# Editing a three-helix minibinder against CcgAII

The target is the CcgAII protein from Enterobacterales.

Target sequence: MLEHKFKTVRELKDALNECPDDAEIDISELPNNISRHGLTTVFDGKKVLICEYHDYEIINKYRNIFSELSKTEQSRCGCVYEMYQRNLSTAIDGYLSELTQEDKRKVIQLARAEFDYISPEEITEAIRQNQEDGYCSHGLDPNCCPLGCGDI
Starting binder sequence: SVEELFEEVKKLHKELFKNPTEENRQKLFEAVRKALESGEFEKLPKKHRRIIEKILEFMNKFF

Here is the predicted structure of the unmutated complex.
Amino acid sequence: MLEHKFKTVRELKDALNECPDDAEIDISELPNNISRHGLTTVFDGKKVLICEYHDYEIINKYRNIFSELSKTEQSRCGCVYEMYQRNLSTAIDGYLSELTQEDKRKVIQLARAEFDYISPEEITEAIRQNQEDGYCSHGLDPNCCPLGCGDI
Amino acid sequence: SVEELFEEVKKLHKELFKNPTEENRQKLFEAVRKALESGEFEKLPKKHRRIIEKILEFMNKFF
């Protein structure tokens, strides 16, 4: 992964000179306020991404954090997807509270795209829908839920 | 019978929650595979088939 900050045409030319002429270009969300931290190119060996450098740093930071949370929850949920998703989403919420509103919006986009994030309101609705369909809060037949939901 | 295979899935699923080891996960996955390959899977109630399918999808996604 090669990255090059740029503010000038010269800097952009220098960054692109390190990429194959046939590399595809993609553009992440462009800033309305471009003086924040400047722009960067990011080359992954195949595609050049142009994005705000602060956004790149924030997304990478939280992708790494959420990947570790995901690995933990994958092993702890007993192969019950709803438990995995809720536990991971709740852990993600803890990190969202520390962010500015702008950074939070972008980190939520990451969480939804790559980590199946759902909000607390969506969790509540999913539980309600499961109950309406005759399933326990974990999305399973209550009599077959390993947590004993049908034993009450 | 497929009902016996399903009871084994339930047993191993509870055990995996109690002790989430790779060994217990593989035992559960093997029991799920046996139920699916029994030729009688469609005889299970929809809710029972659903839990087997959910476990399989989870395993294929992450393991």

Nothing here has been measured: the structures are computed, and each reported effect rests on how a structure prediction model scores the interface.

1. What happens when His13Phe and Lys14Tyr on the binder's helix 1 are combined with Phe58Ser on helix 3? This variant is much less likely to bind, by the model, and the starting design remains the baseline. There, Phe58 lies against the target's Gln74, Cys77, Cys79, Val80, Tyr81 and Tyr84, while His13 hydrogen-bonds to the backbone of Gly78 and, like Lys14, touches Pro146. The variant has no reliable predicted placement, so its new contacts can't be read. Serine is probably too small and polar to replace the ring at 58, but the three edits aren't separated.

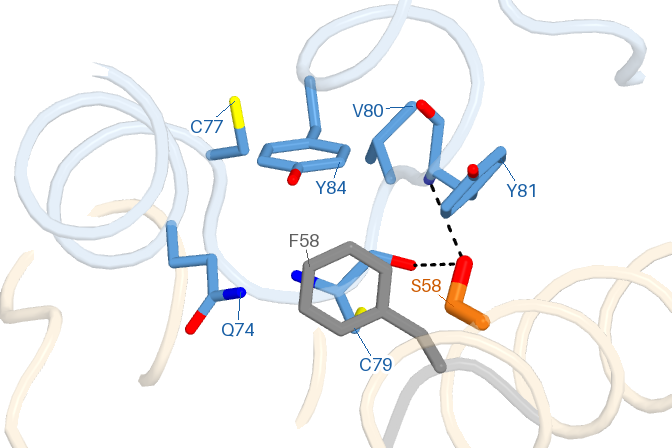
Binder edit Phe58Ser near target residues Gln74, Cys77, Cys79, Val80, Tyr81 and Tyr84, with the old side chain in gray, the new one in orange and the target in blue. Throughout, dashed lines are the polar contacts of just the one model drawn; the discussion ignores those that don't recur across predictions.

2. Can helix 1 take more polar side chains, with Leu16His and Phe17Tyr, alongside Leu56Tyr on helix 3 and Phe63Tyr at the tail? The model rates this variant less likely to bind, so the baseline is unchanged. Phe17 had reached the target's Cys77, Gly78, Val80, Met83, Pro146 and Leu147; Tyr17 keeps only the last two. His16 makes just weak contact around Gly78, and neither new tyrosine on helix 3 or the tail holds the target steadily. The added hydroxyl may suit the greasy surroundings of position 17 poorly.

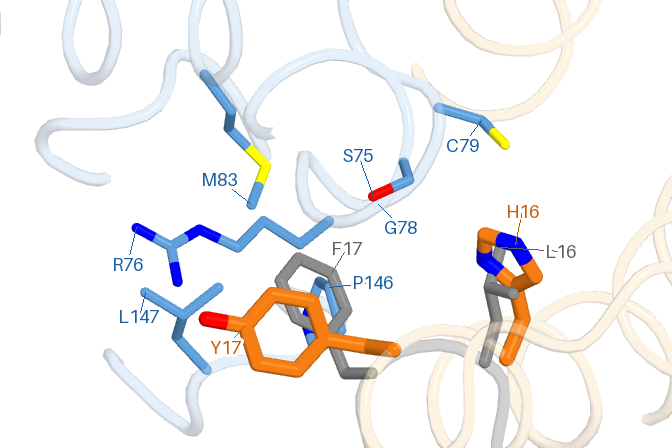
Binder edits Leu16His and Phe17Tyr near target residues Gly78, Cys79, Met83, Pro146 and Leu147.

3. What do three conservative edits do together: His13Gln and Phe17Leu on helix 1, and Lys61Arg on helix 3? By the model, this variant is far more likely to bind, and all three edits carry forward into a new baseline. Gln13 keeps the hydrogen bond to Gly78's backbone and the contact with Pro146. Leu17 keeps every neighbor of Phe17 except Val80, and Arg61 preserves the salt bridge with the target's Asp116. Some contacts elsewhere vanish, including that of Arg25 with Cys79, so the contact map doesn't explain the size of the gain. Leucine may simply fit more easily than the bulkier phenylalanine.

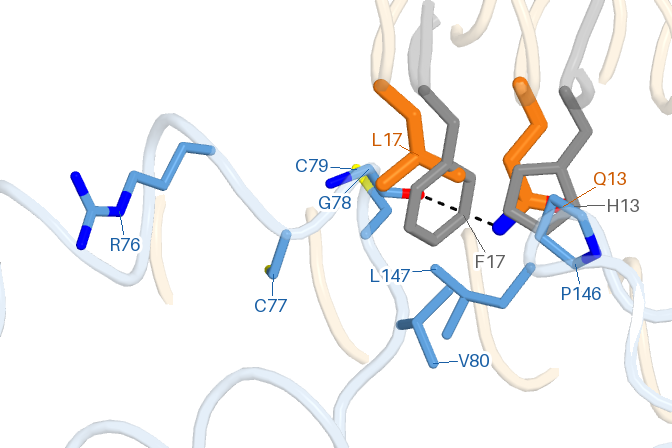
Binder edits His13Gln and Phe17Leu near target residues Cys77, Gly78, Val80, Pro146 and Leu147.

4. How does the design respond to Lys10Val on helix 1, Pro20Ala in the following loop and Phe62Leu on helix 3? Binding becomes much less likely, by the model, and none of the edits is kept. Val10 trades Lys10's contact with the target's Cys144 for one with Pro146, and Phe6 loses Cys144 too. Ala20 moves from Arg76 to Ser75. Leu62 still touches Gln74 and Tyr84, and even adds Tyr81. Valine is shorter than lysine and may support this end of the interface less well, though the blame can't be assigned to one edit.

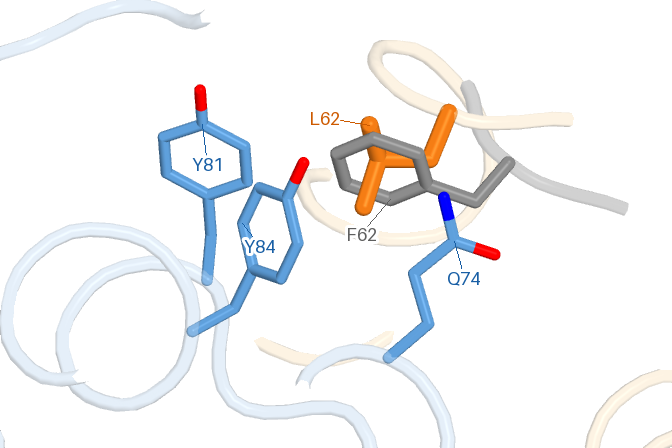
Binder edit Phe62Leu near target residues Gln74, Tyr81 and Tyr84.

5. Does a phenylalanine suit position 13 now, in the company of Ile51Leu on helix 3 and Phe63Ser at the tail? With Gln13Phe and these two partners, the variant is much less likely to bind, by the model, and the baseline stands. Gln13 had held Gly78's backbone and touched Pro146, Ile51 had met Cys144, and Phe63 had met Gln74. The model no longer settles on a dependable arrangement. Phenylalanine's side chain can't form the hydrogen bond that glutamine makes, which may contribute here, as it may have in the first variant.

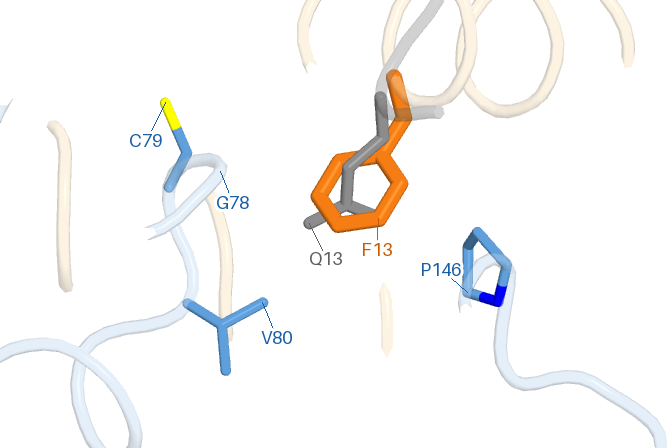
Binder edit Gln13Phe near target residues Gly78, Cys79, Val80 and Pro146.

6. What if Arg25Phe puts an aromatic ring on helix 2 while Phe62Tyr adds a hydroxyl on helix 3? The pair is less likely to bind, by the model, and neither edit is retained. Yet Phe25 gains contact with the target's Cys79, where Arg25 had no steady partner, and Tyr62 keeps Phe62's contacts with Gln74 and Tyr84. The contacts therefore don't account for the decline. A cost for placing the more polar tyrosine at 62 is possible, but unproven.

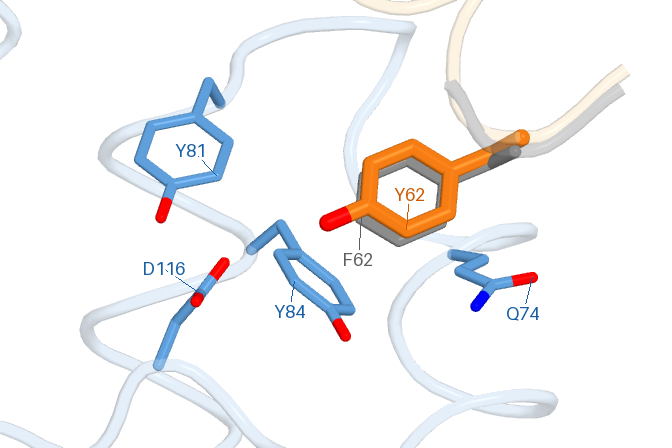
Binder edit Phe62Tyr near target residues Gln74, Tyr81, Tyr84 and Asp116.

7. Could other side chains serve at three contact positions, with Gln13Met on helix 1 and Lys47Arg and Phe58Ile on helix 3? This combination is far less likely to bind, by the model, leaving the baseline as it was. Again there is no trustworthy placement to inspect. What was at stake is clear: Gln13's hydrogen bond to Gly78, Lys47's contacts with Tyr135 and Asp141, and Phe58's with Cys77, Cys79, Tyr81 and Tyr84. Isoleucine is greasy but lacks a ring, so hydrophobicity alone may not be enough at 58.

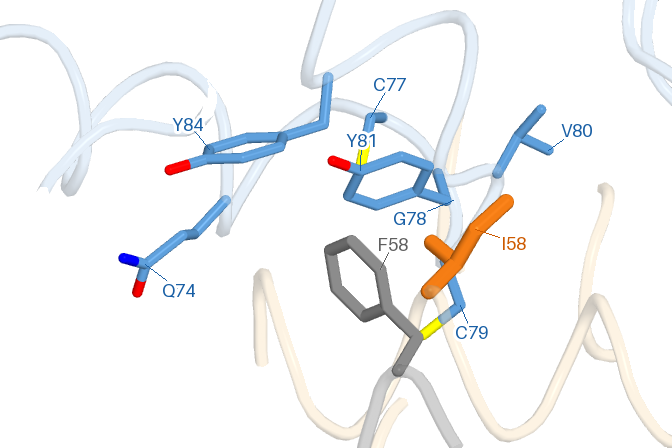
Binder edit Phe58Ile laid onto the earlier design's pose, near target residues Cys77, Cys79, Val80, Tyr81 and Tyr84.

8. What follows from Gln13Glu and Leu17Ala on helix 1 together with Phe58Asn and Met59Phe on helix 3? The model makes this variant much less likely to bind, and the baseline holds. Leu17 had covered the target's Cys77, Gly78, Met83, Pro146 and Leu147, while Phe58 and Met59 both met Cys79. With all four changed, the predicted complex is too uncertain to show what replaces those contacts. Alanine and asparagine probably leave too little hydrophobic surface at 17 and 58, though their shares can't be separated.

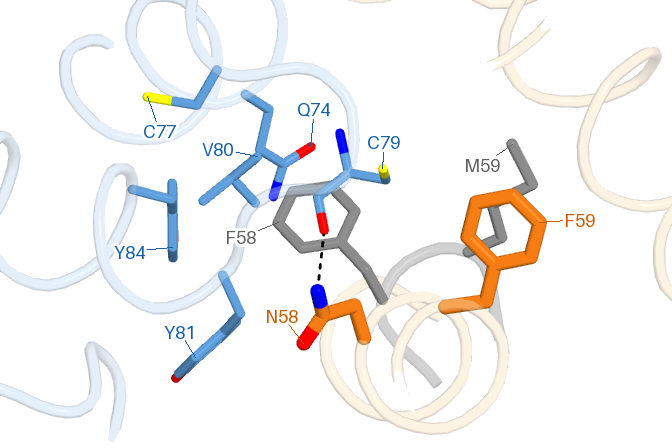
Binder edits Phe58Asn and Met59Phe near target residues Cys77, Cys79, Val80, Tyr81 and Tyr84.

9. How does Arg25Phe fare when its partner is Ile51Ala on helix 3? This variant is more likely to bind, by the model, and both edits join the baseline. Phe25 again reaches the target's Cys79, a plausible match of hydrophobic surfaces. Ala51 keeps only a faint touch on Leu140 and Cys144, but Lys47 now contacts Cys144, and Lys10 hydrogen-bonds to the backbone of Asn143. Since Phe25 made the same contact in the sixth variant, that contact alone doesn't guarantee a gain.

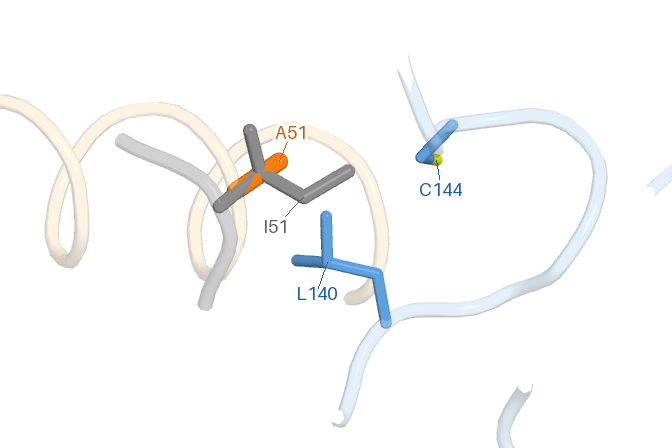
Binder edit Ile51Ala near target residues Leu140 and Cys144.

10. What if Gln13His, Leu17Phe and Arg61Lys return three positions to their original residues, with Leu56Asn added on helix 3? The variant is less likely to bind, by the model, so none of these edits is adopted. His13 and Phe17 reproduce the contacts of Gln13 and Leu17, and Lys61 keeps the salt bridge with the target's Asp116. Position 56 has no steady target contact either way. Lys10 and Lys47 do lose Cys144. Phenylalanine's extra bulk at 17 may be a burden, which would agree with the third variant.

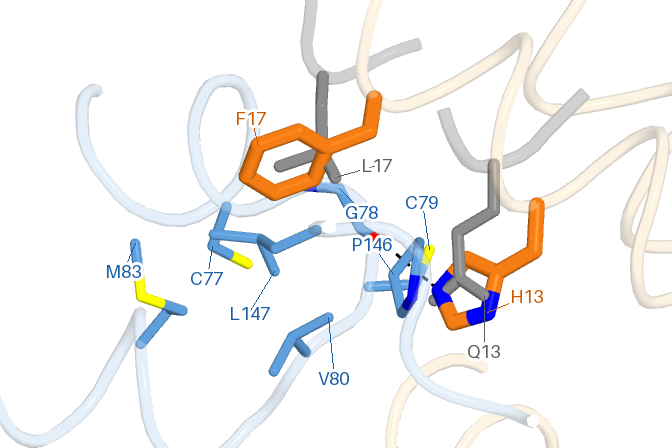
Binder edits Gln13His and Leu17Phe near target residues Cys77, Gly78, Met83, Pro146 and Leu147.

11. Can Arg50Met on helix 3 work beside Pro20Lys in the loop after helix 1? By the model, binding is much less likely, and the baseline remains. Arg50 had touched the target's Tyr135 and hydrogen-bonded to Gly139's backbone; Met50 only grazes both. Lys20 settles on Arg76, another positive residue. Nearby, Lys54 picks up a hydrogen bond to Gly139's backbone and Lys47 forms a salt bridge with Asp141, without rescuing the prediction. Uncharged methionine is probably a weak stand-in for arginine here.

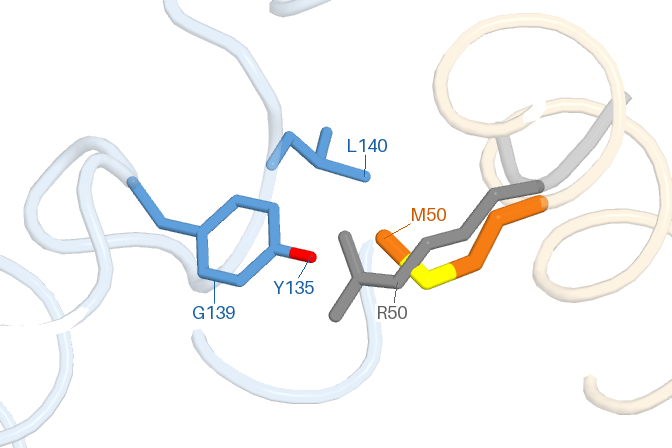
Binder edit Arg50Met near target residues Tyr135, Gly139 and Leu140.

12. What is the combined effect of Leu17Phe on helix 1 and His48Phe, Ala51Asp and Phe62Tyr on helix 3? This variant is far less likely to bind, by the model, and nothing carries over. The whole binder shifts on the target. Phe17 loses Cys77, Gly78 and Met83, Gln13 loses both its partners, and Tyr62 keeps only Gln74. Phe48 gains Cys144, and Asp51 hydrogen-bonds to the backbone of Asp141. Setting one aspartate beside another may be unfavorable, since both carry negative charge.

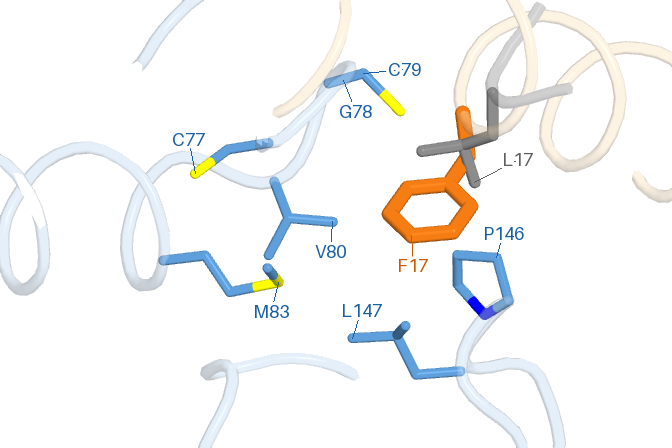
Binder edit Leu17Phe, with the old binder laid onto the new pose, near target residues Cys77, Gly78, Val80, Met83, Pro146 and Leu147.

13. Does helix 1 tolerate negative charge through Lys10Glu and Leu16Glu? The model finds the pair much less likely to bind, and the baseline is untouched. Glu10 all but loses the target's Asn143 and Cys144, where Lys10 had a backbone hydrogen bond and a firm contact. Glu16 exchanges Leu16's hydrophobic contact with Gly78 for a hydrogen bond to its backbone. Several helix 3 residues gain contacts, but they don't offset the change. Burying charge where leucine sat is a likely cost, although either edit could dominate.

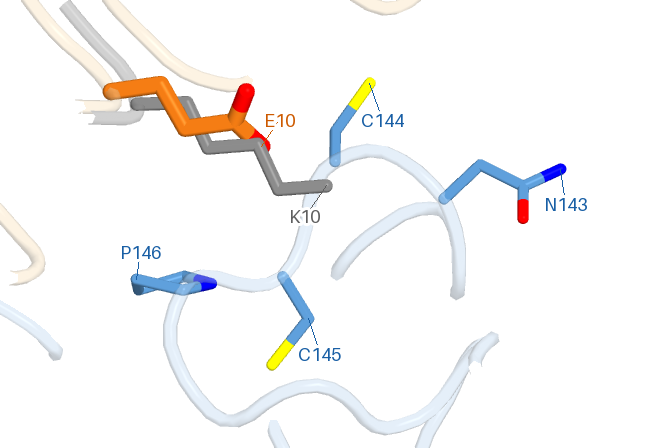
Binder edit Lys10Glu near target residues Asn143, Cys144, Cys145 and Pro146.

14. Is methionine a good substitute for leucine at 17, tried here with Phe63Trp at the tail? Leu17Met and its partner leave the design less likely to bind, by the model, so Leu17 and Phe63 stay. Met17 retains the target's Cys77, Gly78, Met83 and Leu147 but drops Pro146, which Lys14 also loses. Trp63 gives up Phe63's contact with Gln74, and Arg50 lets go of Tyr135. Methionine's more flexible chain may be held less firmly than leucine, but tryptophan could equally be responsible.

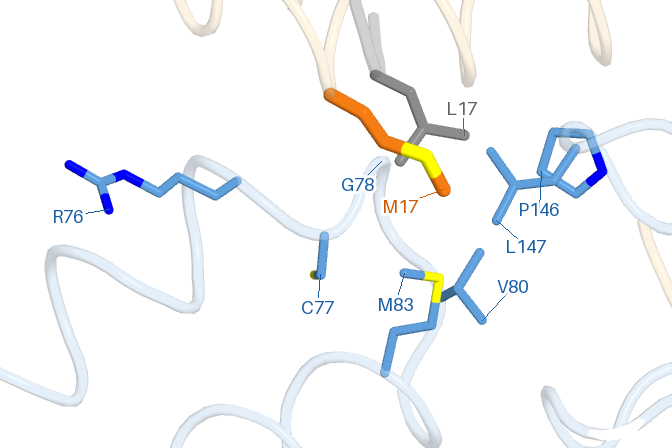
Binder edit Leu17Met near target residues Cys77, Gly78, Met83, Pro146 and Leu147.

15. What does an aromatic ring do at position 10, with Lys10Tyr joined by Glu53Gln and Met59Lys on helix 3 and Phe63Tyr at the tail? This variant is more likely to bind, by the model, and all four edits enter the baseline. Tyr10 gives up the hydrogen bond to Asn143 but touches both Cys144 and Pro146 on the target. Lys59 loses Cys79, Tyr63 holds on only weakly, and position 53 has no steady contact before or after. Tyrosine's ring probably suits the proline and cysteine surface, though the gain belongs to the group.

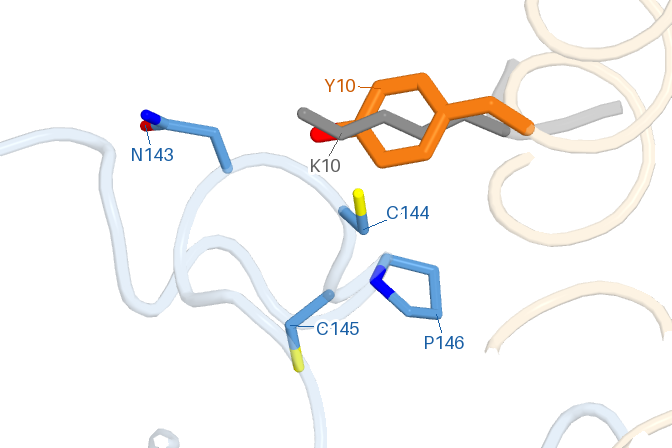
Binder edit Lys10Tyr near target residues Asn143, Cys144, Cys145 and Pro146.

16. What happens when Leu17His on helix 1 meets Lys47Leu and Arg50Ala on helix 3? Binding is much less likely, by the model, and the edits are set aside. His17 keeps the target's Leu147 but loses Cys77, Gly78 and Pro146. Leu47 still touches Asp141 but not Cys144, and Ala50 has no steady contact, giving up Tyr135 and the hydrogen bond to Gly139. Polar histidine may be a poor match for position 17, while alanine is too short to replace arginine; the contacts can't rank the two losses.

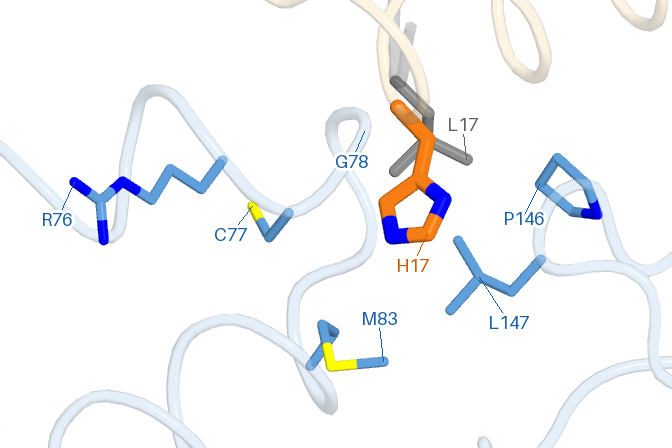
Binder edit Leu17His near target residues Cys77, Gly78, Met83, Pro146 and Leu147.

The fifteenth variant is the overall best, and the model considers it far more likely to bind than the starting design.

Final binder sequence: SVEELFEEVYKLQKELLKNPTEENFQKLFEAVRKALESGEFEKLPKKHRRAIQKILEFKNRFY

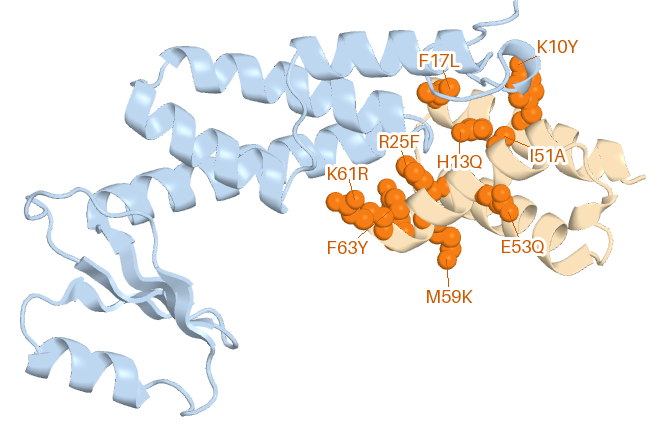
The whole final complex, with the target in pale blue, the binder in pale orange and the side chains that differ from the start shown as orange spheres.

What does this target want from a binder? The predictions favor a hydrophobic core flanked by a few well-placed polar contacts. On helix 1, position 17 does best with leucine: variants with phenylalanine, tyrosine, methionine, alanine or histidine there all fare worse than the leucine baseline or the original phenylalanine. Position 13 favors glutamine, which holds Gly78's backbone; phenylalanine, methionine and glutamate each appear in variants rated much less likely to bind. Keep leucine at 16, and prefer tyrosine at 10 over valine or glutamate.

On helix 3, keep phenylalanine at 58 and 62, facing the stretch from Gln74 to Tyr84. Arginine at 50 should stay to hold Tyr135 and Gly139, and a positive residue at 61 to pair with Asp116. Small alanine is acceptable at 51, while aspartate there is best avoided. On helix 2, phenylalanine at 25 offers contact with Cys79, but its benefit depends on its company.

Almost every edit was tested in a group, so these are leanings, not isolated effects. Phe6, which meets Cys144, and Lys54, which pairs with Glu82, were never changed, so their importance is untested.